# Binding a Caudoviricetes capsid decoration protein

Target, the capsid decoration protein: MPSFDKPDQVKSTPFGKNQYLHSTRNKQLQGYTFAHETLPEEDWTDGTGDVHTEKILQSGEVLAKITSGPNSGKVGVFQTGATDGRATLANIVGVNDTFAPWQLSKRDIEVAALYHGVVKQAWCFIRDANGDRVVMPDNVADALRGGKGLDVLCK

Starting minibinder: HYKNKPPGEYTREDAIEIKLEEIEYQTNYYYERRQGAREQGRDPDGWGATVIRENIEWLIRKLEKLL

Co-folded model of the target and the binder:
């Protein structure tokens, strides 16, 4: 079962949106097209106990620009071992603010990326080589703080 | 009230109240996102506003199954 909560610390909202923001003040967002082909399907349980198998994008997932292949110019989740640009720190565009629990199973969508603001690092994710969420590592947090066009403080 | 118990103990009435509160929250969020896009000269349905509306519709469908 995919979990939108941290297993040992955190309740999601009843809707299941991840509360990755440390503060809502001064957040700044930019829109991107998310490439649905880059996500695996996973199971998740919604706030009323129903189980779904879908391509799921959580708020708090780090987004990176795709720079090669058929999805060049779109974004996907930053992922270890990706060969389309999503493993390169310089391609990070921000932290996803858009919770999409089913739409990416069907099509590309437009998402909002936080490029300025304050996040809880332990509540944000990248993807490992298998496509599984792992907590944002420090090198990604550093890139969000100091990257070109980025001013995201990870606490 | 549902805020005083863990999710595994929610009644049907708790689940209805949760959905109503989340629909209200998501509706306000939808308009906030549209306004943010407009302020930057973008399509108000951009920046994921359409996704938020679709999630509201999905919540409404889940609520209907509880009623």
């Amino acid at each position: 079962m995919p979990s939108f909560d941290k297993p040992d610390q955190v309740k999601s909202t009843p809707f299941g949106k991840n509360q990755y923001l440390h503060s809502t003040r001064n957040k700044q967002l930019q829109g991107y097209t998310f490439a649905h082909e880059t996500l695996p399907e996973e199971d998740w349980t919604d706030g009323t106990g129903d189980v779904h198998t879908e391509k799921i994008l959580q708020s708090g997932e780090v987004l990176a620009k795709i720079t090669s292949g058929p999805n060049s110019g779109k974004v996907g989740v930053f992922q270890t071992g990706a060969t389309d640009g999503r493993a390169t720190l310089a391609n990070i565009v921000g932290v996803n603010d858009t919770f999409a629990p089913w739409q990416l199973s069907k099509r590309d969508i437009e998402v909002a990326a936080l490029y300025h603001g304050v996040v809880k690092q332990a509540w944000c994710f990248i993807r490992d080589a298998n496509g599984d969420r792992v907590v944002m590592p420090d090198n990604v947090a550093d890139a969000l703080r100091g990257g070109k066009g980025l001013d995201v403080l990870c606490k | 009230h549902y805020k005083n118990k863990p999710p595994g103990e929610y009644t049907r009435e708790d689940a209805i109240e949760i959905k109503l509160e989340e629909i209200e929250y998501q509706t306000n969020y939808y308009y906030e996102r549209r306004q943010g896009a407009r302020e930057q000269g973008r399509d108000p349905d951009g920046w994921g506003a359409t996704v938020i509306r679709e999630n509201i519709e999905w919540l409404i469908r889940k609520l209907e199954k509880l009623l």

All structures and binding outcomes here are computed predictions, not measurements.

## The helices and their connecting loop

Problem: Trial 1 makes E22Q/E54Y/L59M. Binder E22 and L59 touch target F15, while E54 lies against target W102 and forms a salt bridge with R107. Is this variant predicted to bind worse than the start?

Solution: Yes, far worse. No reliable bound arrangement emerges. Losing the salt bridge may contribute, but the changes cannot be separated.

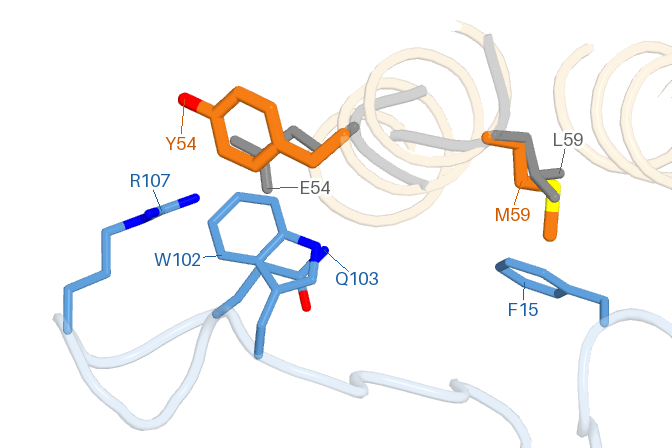
E54Y/L59M overlaid on the starting pose near target F15, W102 and R107, with old side chains gray, new ones orange and target residues blue. Throughout, dashed lines are the polar contacts of just the one model drawn; a bond that most other predictions lack is treated as absent in the text.

Problem: Trial 2 makes Q26Y/G48A/V51E. Binder Q26 touches target F15, G48 shares a backbone hydrogen bond with target E110, and V51 rests on target T98, A100 and I109. Would this be a gain or a loss?

Solution: A large predicted loss, with no dependable pose. Charge at the largely nonpolar V51 site is one possible cause.

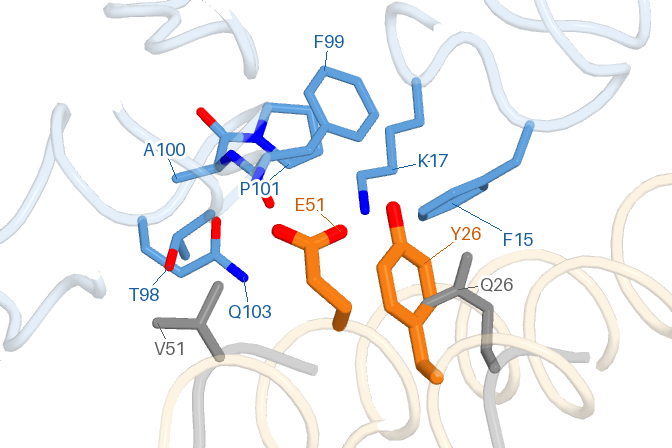
Q26Y/V51E overlaid near target F15, T98 and A100.

Problem: Trial 3 makes V51R alone, replacing that same second-helix valine. Would you keep it or drop it?

Solution: Drop it; predicted binding suffers. The binder's placement becomes uncertain, probably because long, charged arginine suits this patch less than compact, hydrophobic valine.

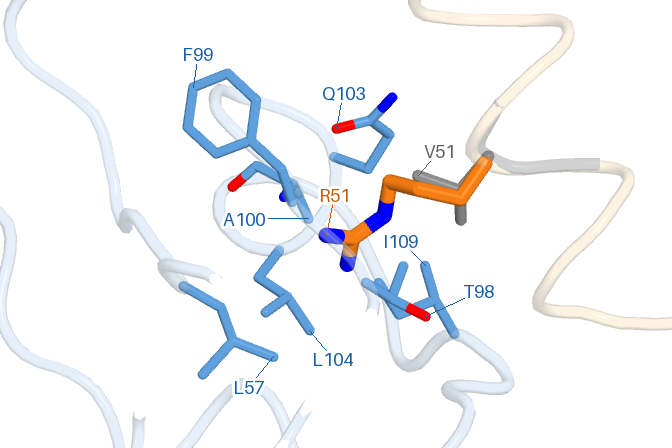
V51R overlaid near target T98, A100 and I109.

Problem: Trial 4 makes N55M in the second helix. Binder N55 touches target F15 and P101 and hydrogen-bonds to Q103 and the F99 backbone. True or false: does binding strengthen?

Solution: False; predicted binding gets much weaker, without a trustworthy pose. Methionine's side chain cannot replace the amide's hydrogen bonds, which likely position the helix.

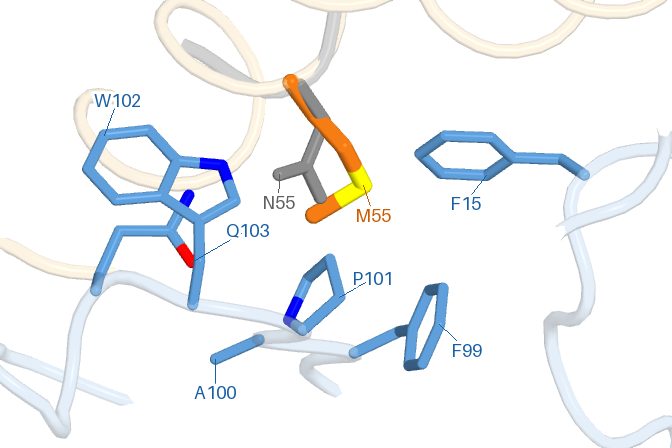
N55M overlaid near target F99, P101 and Q103.

Problem: Trial 5 makes W47T/E54H. Binder loop residue W47 covers target L29, Q30 and G31; E54 meets target W102 and R107. What is the impact on binding strength?

Solution: Predicted strength decreases sharply, and no convincing complex forms. Reduced loop packing, the missing negative charge, or both could be responsible.

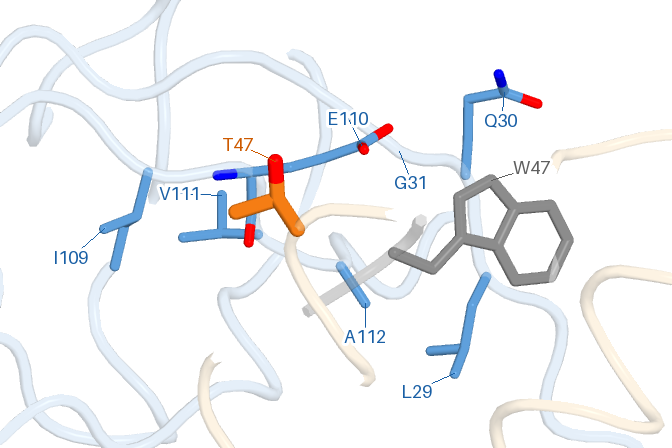
W47T overlaid near target L29, Q30 and G31.

Problem: Trial 6 makes W47I/W58Y, replacing that loop tryptophan and another in the second helix that touches target F15, W44 and W102. What is your verdict?

Solution: Unfavourable; predicted binding goes down. Both replacements are smaller, but with the pose uncertain, no contacts explain the result.

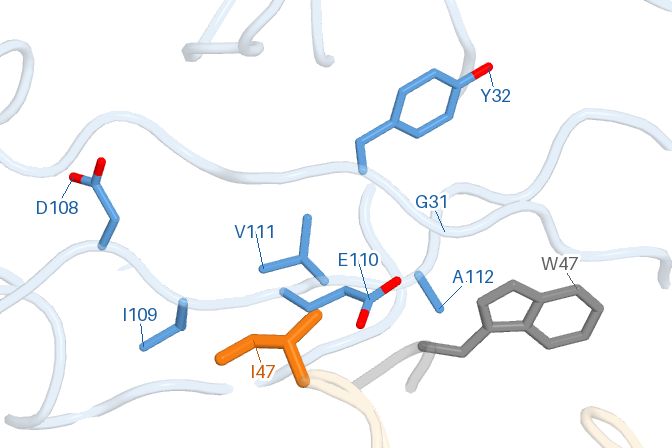
W47I overlaid near target G31 and E110.

Problem: Trial 7 makes E22R, where the binder's first helix touches target F15. Is this variant worse than the start?

Solution: Yes, predicted binding is far worse, with no reliable placement. The charge reversal may be responsible, though the F15 contact does not explain why.

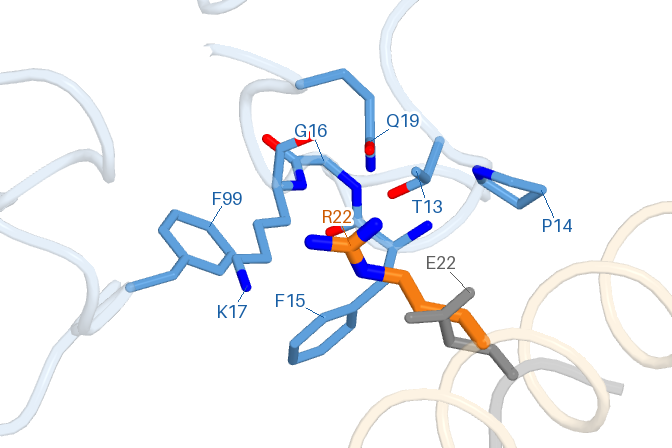
E22R overlaid near target F15 and K17.

Problem: Trial 8 makes E54K alone, replacing the binder glutamate paired with target R107. Would this be a gain or a loss?

Solution: A large predicted loss. The pose is unresolved, but lysine would plausibly turn attraction to R107 into repulsion.

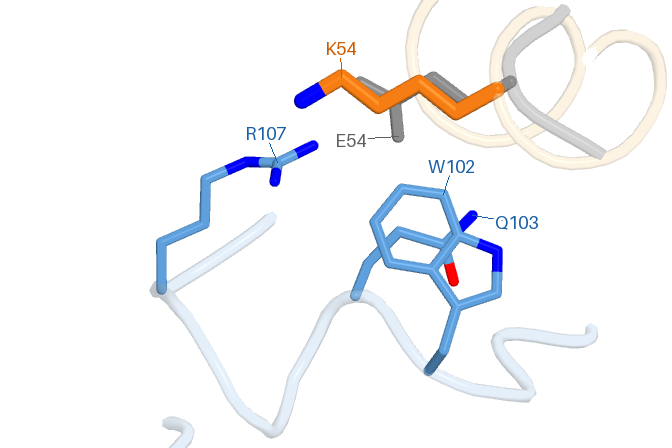
E54K overlaid near target W102, Q103 and R107.

Problem: Trial 9 makes W47L/W58Y. Binder W47 covers target L29 through G31, and W58 touches target F15, W44 and W102. Would you keep it or drop it?

Solution: Keep it; predicted binding improves, making this the best design so far. The binder shifts, with L47 against target L29 and Q30 and Y58 against target F15. Binder R33 and R42 gain hydrogen bonds to the target's D97 backbone and Q30, respectively. Only position 47 differs from trial 6, suggesting that leucine fits better than isoleucine, which branches nearer the backbone.

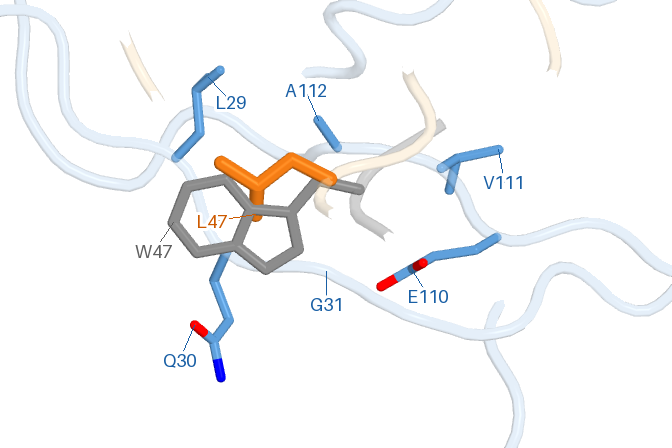
W47L beside target L29, Q30 and G31.

## The first helix and the central contacts

Problem: Trial 10 makes A15K in the first helix, where alanine only grazes target T48. True or false: does binding strengthen?

Solution: True; predicted binding improves greatly, and A15K is carried forward. K15 rests against target T48, and hydrogen bonds appear from binder Y25 to the target N18 backbone, the L47 backbone to target E110, and E54 to target Q103. Lysine's longer reach may help seat the whole binder.

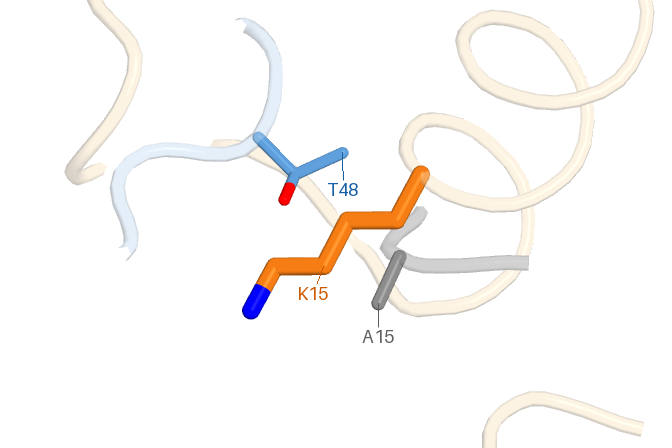
A15K beside target T48.

Problem: Trial 11 makes Y29F/Q40F/E54D. Binder Y29 hydrogen-bonds to target N18 and D97, Q40 brushes target L29, and E54 engages target W102, Q103 and R107. What is the impact on binding strength?

Solution: Predicted strength decreases sharply. F29 makes only glancing contacts, F40 makes no lasting ones, and D54 retains just the salt bridge. Binder Y58 gains contact with target W102, but L47 loses its backbone bond. Removing tyrosine's hydroxyl and shortening the acid could both contribute.

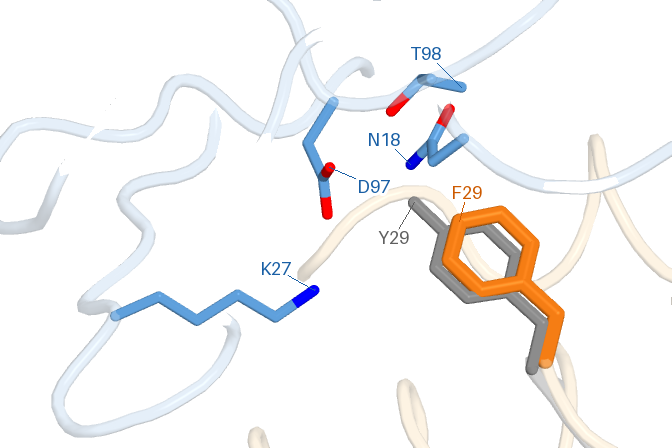
Y29F beside target N18, K27 and D97.

Problem: Trial 12 makes V51D, replacing the valine seated on target T98, A100 and I109. What is your verdict?

Solution: Strongly unfavourable; predicted binding goes down. D51 still touches target I109 and gains a salt bridge with R107, but leaves T98 and A100. Binder Y25 and Y29 also lose their bonds to target N18. As with arginine, charge seems a poor substitute for hydrophobic fit.

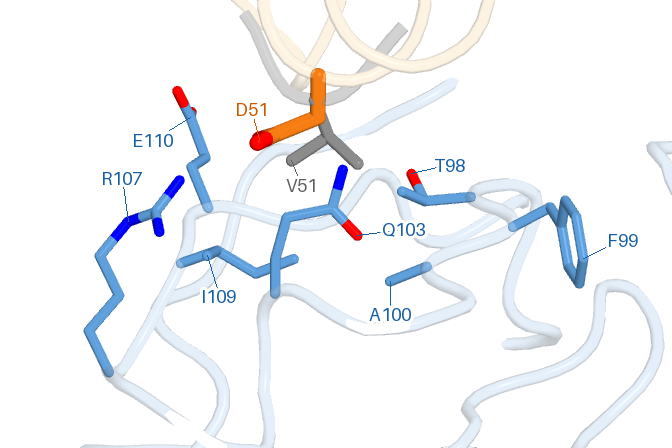
V51D beside target A100, R107 and I109.

## The loop and its flanking helices

Problem: Trial 13 makes R42Y/E54F. Binder loop residue R42 hydrogen-bonds to target Q30, while E54 meets target W102, Q103 and R107. Is this worse than the best design so far?

Solution: Yes, predicted binding is far worse, and no credible pose remains. Phenylalanine cannot reproduce glutamate's polar bonds, although replacing R42 may also matter.

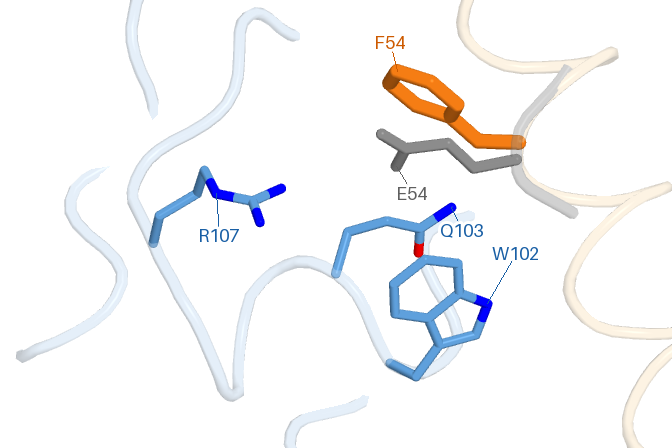
E54F beside target W102, Q103 and R107.

Problem: Trial 14 makes L47F. The loop leucine touches target Q30, and its backbone bonds to target E110. Would this be a gain or a loss?

Solution: A predicted loss. F47 keeps the backbone bond but trades target Q30 for L29, while binder E32 gains a salt bridge with target K27. The rigid ring may fit less comfortably than leucine.

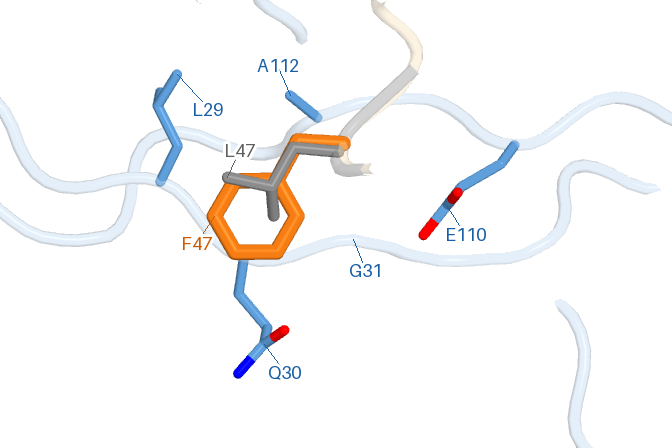
L47F beside target L29, Q30 and E110.

Problem: Trial 15 makes L47N/L59V, replacing the same loop leucine and the second-helix leucine touching target F15. Would you keep it or drop it?

Solution: Drop it; predicted binding suffers badly. V59 still touches target F15. N47 bonds to the target G31 backbone but loses the Q30 and E110 contacts. That suggests a cost at the loop, though neither change is isolated.

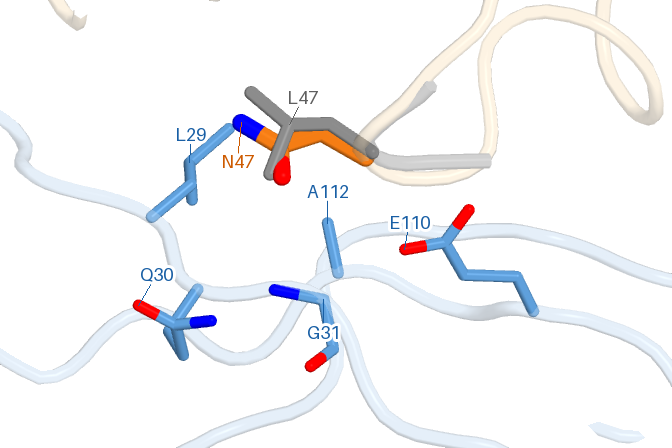
L47N beside target Q30, G31 and E110.

Problem: Trial 16 makes Q26H/G36Y/Y58W. In the first helix, Q26 hydrogen-bonds to the target backbone at F15 and G16, while G36 has no lasting contact. Binder Y58 touches target F15 and bonds to H52. True or false: does binding strengthen?

Solution: True; predicted binding improves, and these changes are kept. H26 lies against target F15 and G16, retaining the F15 bond. Y36 covers target Q28 and L29 and bonds to the L29 backbone, as does binder R42, which releases target Q30. W58 touches target F15, H52 and W102. The added aromatic packing plausibly outweighs binder R33 approaching the similarly charged target K27, but no single change can be credited.

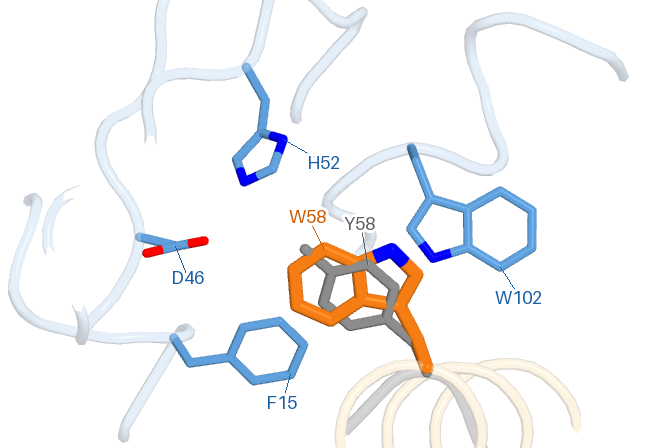
Y58W beside target F15, H52 and W102.

## The whole interface

The overall best design carries A15K/Q26H/G36Y/W47L and is predicted to bind far better than the start: HYKNKPPGEYTREDKIEIKLEEIEYHTNYYYERRQYAREQGRDPDGLGATVIRENIEWLIRKLEKLL

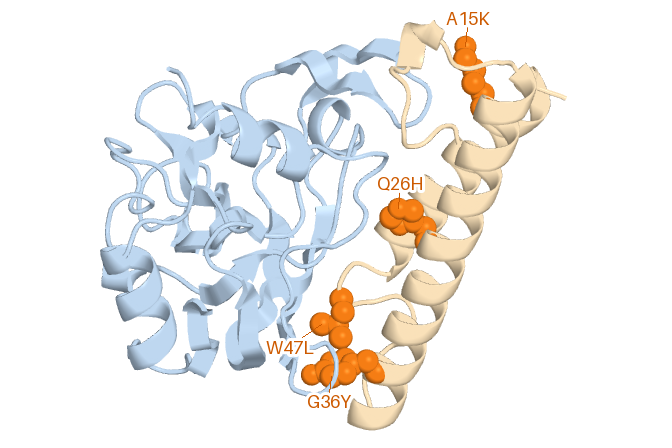
The final complex, with the target pale blue, the binder pale orange and side chains differing from the start as orange spheres.

The predictions favour surrounding target F15 with binder E22, H26, N55, W58 and L59. Nearby, they favour compact, hydrophobic valine at 51, asparagine's hydrogen-bonding amide at 55, and glutamate at 54, long enough to reach target W102, Q103 and R107 together.

Elsewhere on the binder, they favour leucine at 47 against target Q30 and lysine at 15 reaching target T48. Tyrosines at 29 and 36, facing target D97 and L29 respectively, also look useful, though that evidence comes from combined changes. The predictions argue against charge at 51, charge reversal at 22 or 54, methionine at 55, and isoleucine or phenylalanine in place of leucine at 47.